# Side-chain preferences of a minibinder against a Mesorhizobium membrane-anchored protein

The target is a membrane-anchored protein from Mesorhizobium, or possibly one domain of it.

Target sequence: MKTPLLDFLPIFSKPTLRLPRATGPALVMGSAPNFRLPEGHGVDWALVTVNASQLLAETFGLRLPDIAVIRRGILVGASEQDFYKRDLLKGRQAKHLIVPVWPDVEDKLKAGCRTFNYGFDTLQALTKWQLANIVWRLSGKYHVSRGWHRKISTGAFAIMLTRFAGFAPVVVSGFSLSQAGHGYDTRNAFRYHADEDAELLRLVVSRGEPIYAEDRDFAAETGLPLWQGQMP

Starting binder: FDLLKELKKVFKDPKNESENFHKLMMRLKKQIMDSSDSDALKLVKKYHKQLEKAMKEFDKKFDDDDDDDDDDDD

Folding the sequences together gives this model.
Amino acid sequence: MKTPLLDFLPIFSKPTLRLPRATGPALVMGSAPNFRLPEGHGVDWALVTVNASQLLAETFGLRLPDIAVIRRGILVGASEQDFYKRDLLKGRQAKHLIVPVWPDVEDKLKAGCRTFNYGFDTLQALTKWQLANIVWRLSGKYHVSRGWHRKISTGAFAIMLTRFAGFAPVVVSGFSLSQAGHGYDTRNAFRYHADEDAELLRLVVSRGEPIYAEDRDFAAETGLPLWQGQMP
Amino acid sequence: FDLLKELKKVFKDPKNESENFHKLMMRLKKQIMDSSDSDALKLVKKYHKQLEKAMKEFDKKFDDDDDDDDDDDD
């Protein structure tokens, strides 16, 4: 059987996460105003935050993310948005910080975290190859971006990462692909970021992964089944 | 086939690079799986070296991308 030989190639080799064994339900939390705690949410759920969404989590009494997924620019970048998000996160912490980056620059990321006192028990940087591998394992499709044409959002990646880590069910709340309201014309359908997120999440649904949307509109946009409080 | 040459072709077409990358990875997987065990081992060694070289080239060519348009945080 030649299947084990594929594990010697980095694009097929299963990434190893620096996380404790992931079991049980997880909430993946975005910052959209539609956020609501999922029906049946409790202290046994892991909390996964995306960029600055842990600020919103705090208003619901959720003070320590088990996993924070934070893009590289927030930690070490120099754009106005990078400084803004960094200022929001100043002095916060998470147990496990996961940073989707290219290339591997963990020492630089740790130094960035120190500049605004962001704490963590572990930090792991993922390469774009590892991102593509995780997306492939969840959706059946590789996704590779060079950063200027097409990519999935950090939030869409965080959803797939959470399931890849082993959590089930995974319930998503505080996400919207259509938050642009009247500013987003469907005739400009080449907003690849949102379209690619929806396409990949629909593939994940077709594979039967236990990922649910709390919000009815997000469920419709992505094809994720609606969460109805169905606790095991 | 020459994986490094094929990867360079993929990244010369930025509008289709994800689809073309996926197709290329599936071709690579299929070639290995369709080969005899001894030929599969040779292919894996060859492609491991080519992927390592490609990773170094991609590290040189990629600036960090701008993630500021991450709408899942709003």

Nothing here was measured: the structures and all effects on binding are a model's predictions.

## Helices 2 and 3 on the target surface

The first round pairs S18Y with L41M. In binder helix 2, S18 hydrogen-bonds to target H143 and the V144 backbone, while L41 in helix 3 only grazes target L5. The pair is expected to weaken the complex, so the starting design remains the current lead. Y18 lies against target V144, S145 and R150 and bonds to the H149 backbone, while M41 stays marginal. Losing the serine's bonds may be the cost, though neither edit is tested alone.

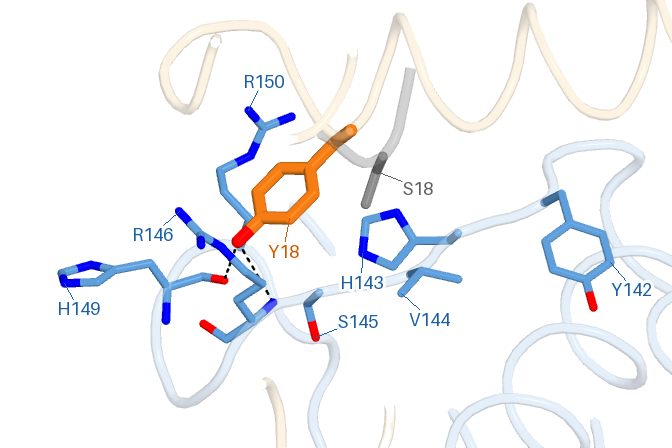
S18Y beside target H143, V144, S145 and R150, with the old side chain gray, the new one orange and target residues blue. These views use one predicted model apiece and draw its polar contacts as dashes; only those that persist from model to model count as bonds in the text.

Next, L28I alters a helix 2 leucine resting on target F12. Swapping in isoleucine is predicted to give a stronger binder, which becomes the current lead. I28 keeps the F12 contact, while binder L51 moves from target L9 to W129. The branched side chain may seat the helices more favorably.

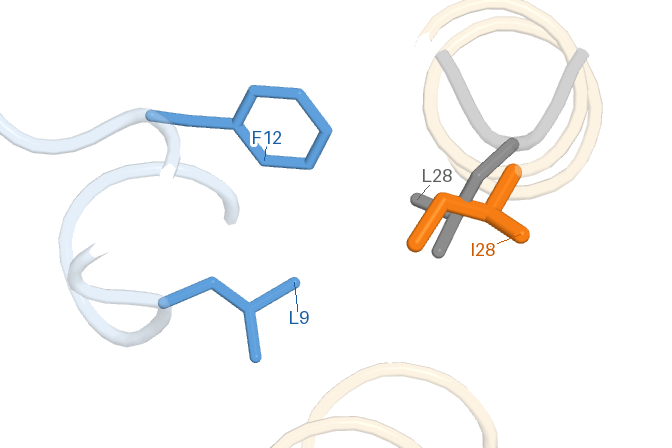
L28I near target L9 and F12.

K15E changes a loop lysine that skims target R150, and D59Q a helix 3 aspartate lying against target W102. This binder is likely on par with the current lead, which stands. E15 scarcely reaches R150 and Q59 only brushes W102 and P103, so neither offers a firm new contact.

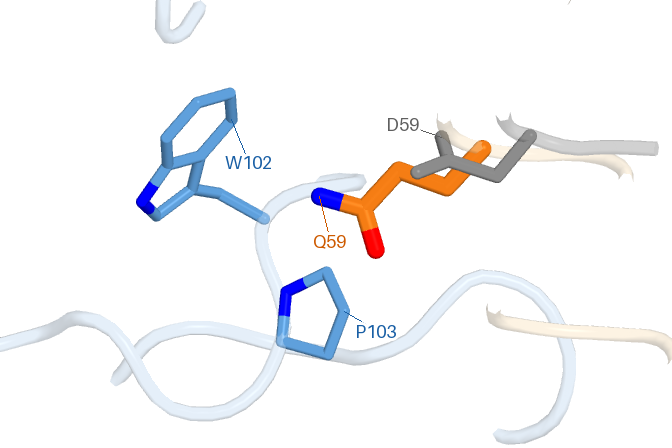
D59Q near target W102 and P103.

K29F replaces a helix 2 lysine that lies across target L6 and F12. The variant is predicted to lose affinity and is dropped. F29 touches the same residues, but binder M25 loses target F12 and binder L51 loses W129. A rigid ring may disturb packing that a flexible chain accommodates.

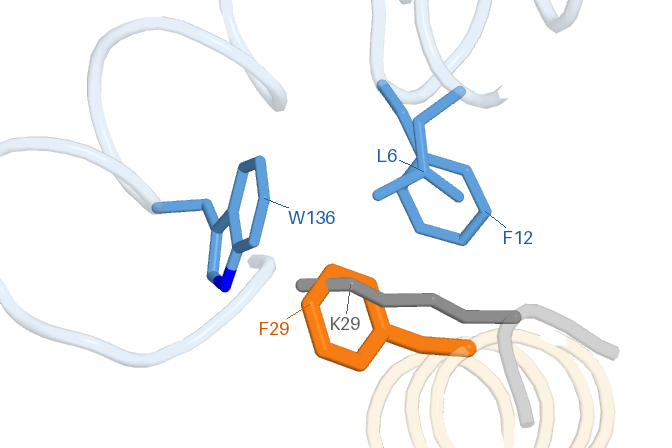
K29F with target L6, F12 and W136.

## Aromatic and basic contacts

P14E and D59Y come together, changing a loop proline at the edge of target R150 and the aspartate on target W102. They are expected to leave the complex about as strong, and are not kept. E14 bonds to R150 through its backbone, and Y59 spreads over target W102, P103 and K128. Binder M26 loses target Y142, which may offset these additions.

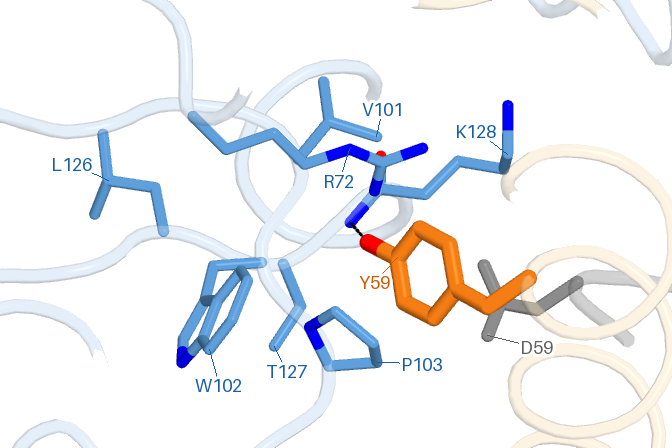
D59Y near target W102, P103 and K128.

F62Y adds a hydroxyl to the helix 3 ring that rests on target R146. The swap should leave an equally good binder, so the current lead is unchanged. Y62 retains the packing and hydrogen-bonds to R146, a bond perhaps worth little where water competes for it.

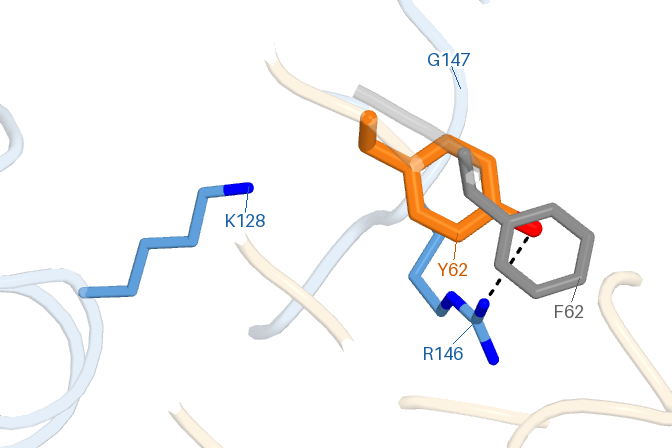
F62Y with target K128, R146 and G147.

K29R revisits the lysine on target L6 and F12. The result is likely a match for the current lead and is not adopted. R29 keeps both contacts, suggesting that a long, flexible chain with a positive tip suits this position.

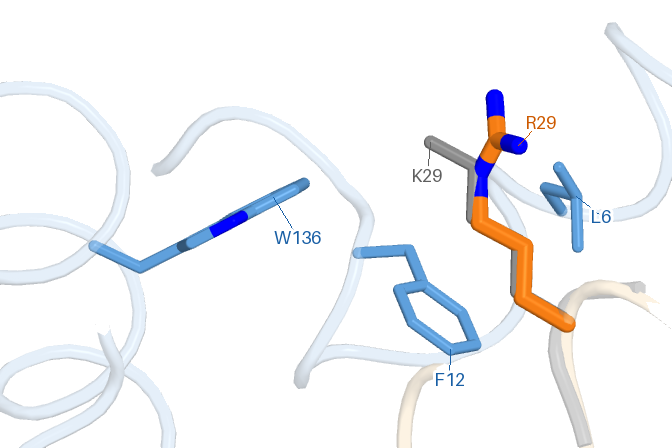
K29R with target L6, F12 and W136.

The next round combines H22W and F62W. In helix 2, H22 touches target K141 and Y142 and bonds to the Y142 backbone, while F62 rests on target R146. The variant is predicted to lose a great deal of affinity and is discarded. W22 contacts target W136 and Y142 without the hydrogen bond, and W62 reaches K128, R146 and K151. The missing bond or the bulk of either ring could be responsible.

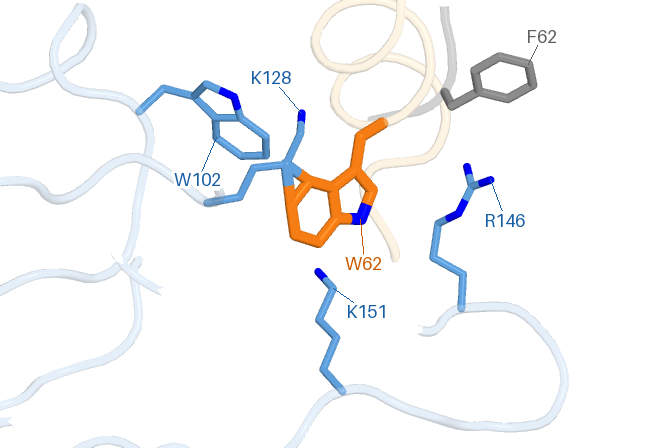
F62W near target K128, R146 and K151, with the old binder superimposed on the new pose.

L51R changes a helix 3 residue that meets target W129 through both packing and a backbone hydrogen bond. It is expected to weaken the complex severely and is rejected. R51 leaves W129 for target P10, and binder S18 loses its bond to the V144 backbone. A charged group is probably poorly tolerated in this hydrophobic patch.

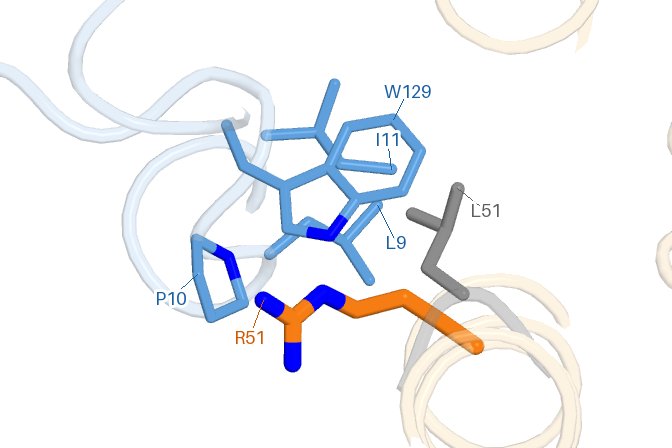
L51R among target L9, P10, I11 and W129.

## The acidic tail and contacts near the target's N-terminus

K29L and D69A replace the lysine on target L6 and F12 and a tail aspartate that touches target R71. Swapping them in is predicted to leave a weaker binder, so the current lead holds. L29 reaches only L6, A69 grazes target W148, and binder H22 and M26 lose their packing on target Y142. The shorter side chain at 29 is a plausible cause, but the effects cannot be separated.

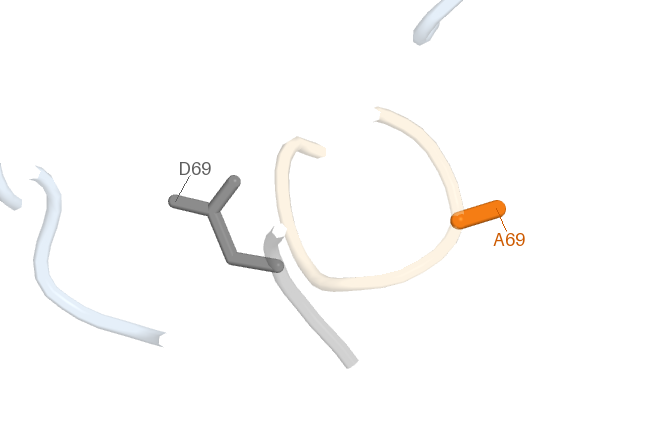
D69A, with the old binder superimposed on the new pose and no target residue near enough to draw.

F62Q and D71G remove the ring on target R146 and a tail aspartate against target H193. The design is likely comparable to the current lead and is set aside. Q62 just reaches target W102, and G71 skims target R71, Q81 and K85. Neither original contact appears essential.

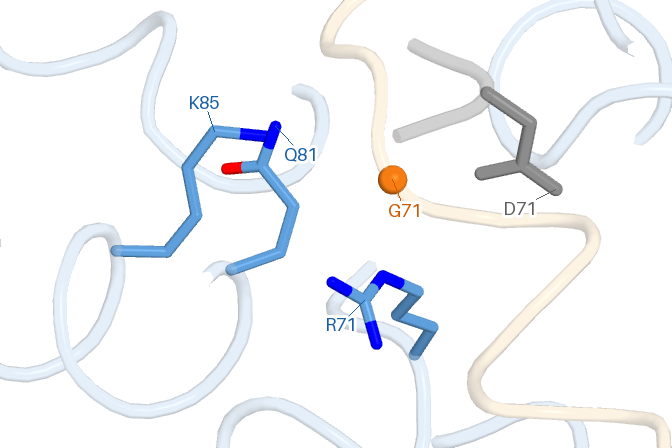
D71G near target R71, Q81 and K85, with the old binder superimposed on the new pose.

D69W puts a large aromatic residue in place of the aspartate on target R71. The variant should keep the affinity of the current lead, which stays in place. W69 settles against target W148 and K151, while binder M26 loses Y142. The tail may be mobile enough to exchange partners without net benefit.

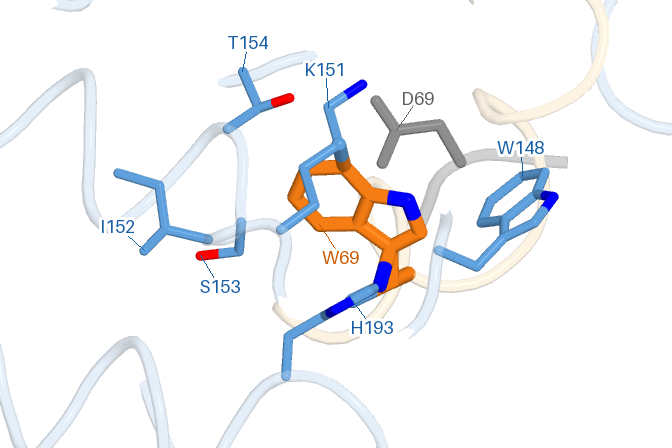
D69W near target W148 and K151, with the old binder superimposed on the new pose.

S36I alters the loop between helices 2 and 3, where the serine lightly touches target K2. It is expected to leave the complex essentially unchanged and is not retained. I36 is just as peripheral, so its hydrophobic surface probably finds little to bury.

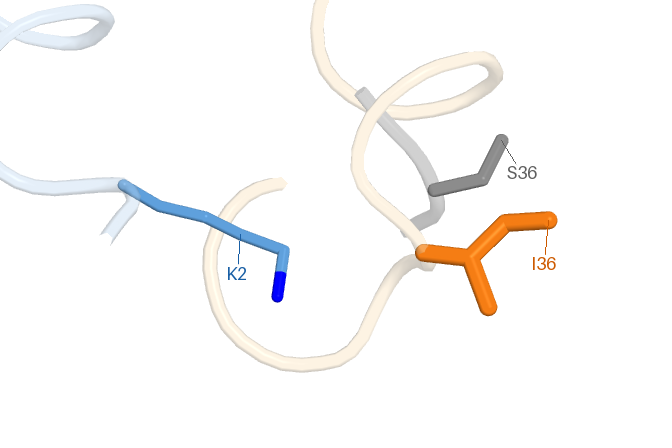
S36I beside target K2.

## The target loop from V144 to R146

E17D shortens a helix 2 glutamate that skims target V144, S145 and R146, while K29M replaces the lysine on target L6 and F12. The swap likely yields a weaker binder and is not carried forward. D17 hydrogen-bonds to S145 and the R146 backbone, and M29 adds target W136 to its contacts. However, binder S18, F21 and H22 give up contacts with target V144, I11 and Y142, respectively. These losses may outweigh the gains, and either edit could cause them.

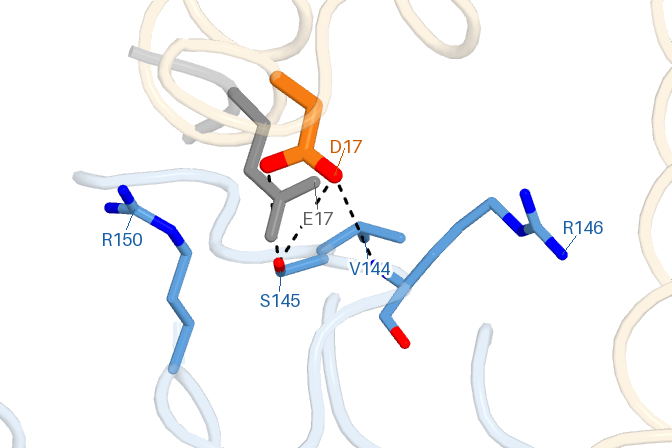
E17D beside target V144, S145, R146 and R150.

F11H and D69S change a helix 1 ring that touches target V144 and R146, and the aspartate on target R71. This binder is likely level with the current lead, which is retained. H11 packs only against R146, and S69 lies against target Y192, so both positions seem tolerant.

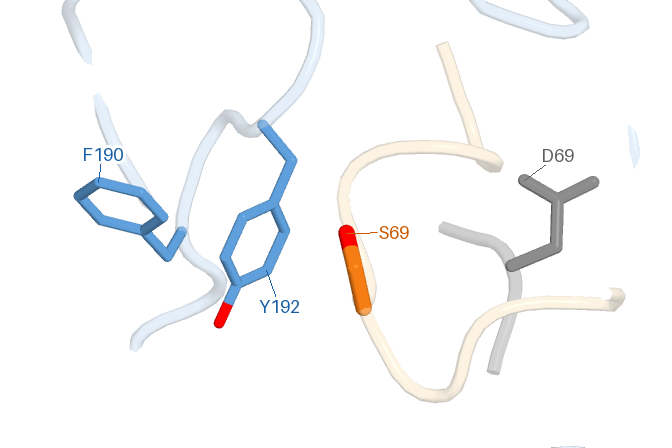
D69S near target F190 and Y192, with the old binder superimposed on the new pose.

E17L is paired with F62Y, changing the glutamate that skims target V144 to R146 and the ring on R146. The variant is predicted to gain affinity and becomes the current lead. L17 packs against V144 and S145, Y62 stays on R146, and binder F11 shifts to target W129. Because F62Y alone made little difference, nonpolar packing by L17 is the likelier source, although it may depend on the tyrosine.

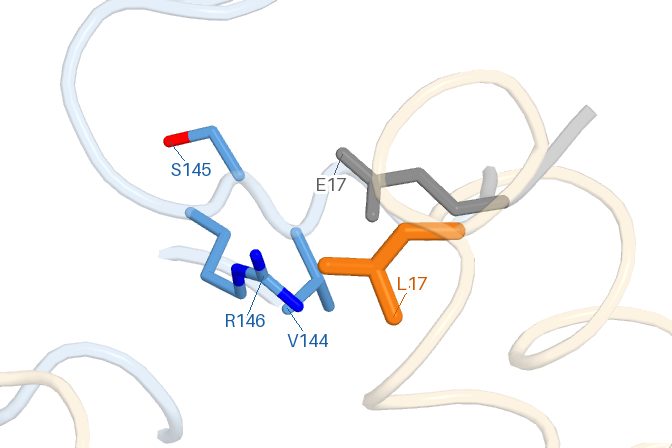
E17L beside target V144, S145 and R146.

## What the target wants from a binder

The best design carries E17L, L28I and F62Y. It is predicted to bind far better than the starting design, with a confidently modelled interface.

Final binder: FDLLKELKKVFKDPKNLSENFHKLMMRIKKQIMDSSDSDALKLVKKYHKQLEKAMKEFDKKYDDDDDDDDDDDD

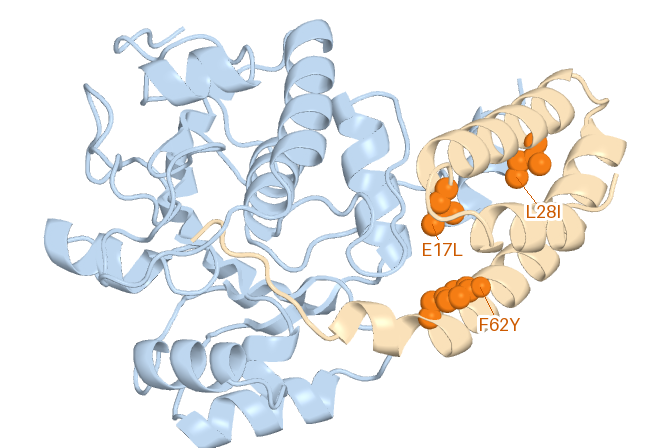
The final complex, with the target pale blue, the binder pale orange and side chains that differ from the start as orange spheres.

The predictions favor a largely hydrophobic interface carried by helices 2 and 3. Binder F21, M25, I28, I32, M33, V44 and M55 cover target L5, L6, L9, I11, F12, W129 and Y142. Isoleucine is preferred to leucine at 28, and leucine at 17, alongside Y62, suits the surface of target V144 and S145.

Polar residues appear to secure the edges. Binder S18 and H22 bond to the backbone of target V144 and Y142, and binder D37 pairs with target K2. Position 29 does best with lysine or arginine, since every design with a hydrophobic replacement fares worse.

The predictions argue against arginine at 51, tryptophans at 22 and 62 together, and tyrosine at 18 paired with M41. Positions 36, 59 and 69 tolerate varied side chains, but added bulk there brings no clear predicted gain.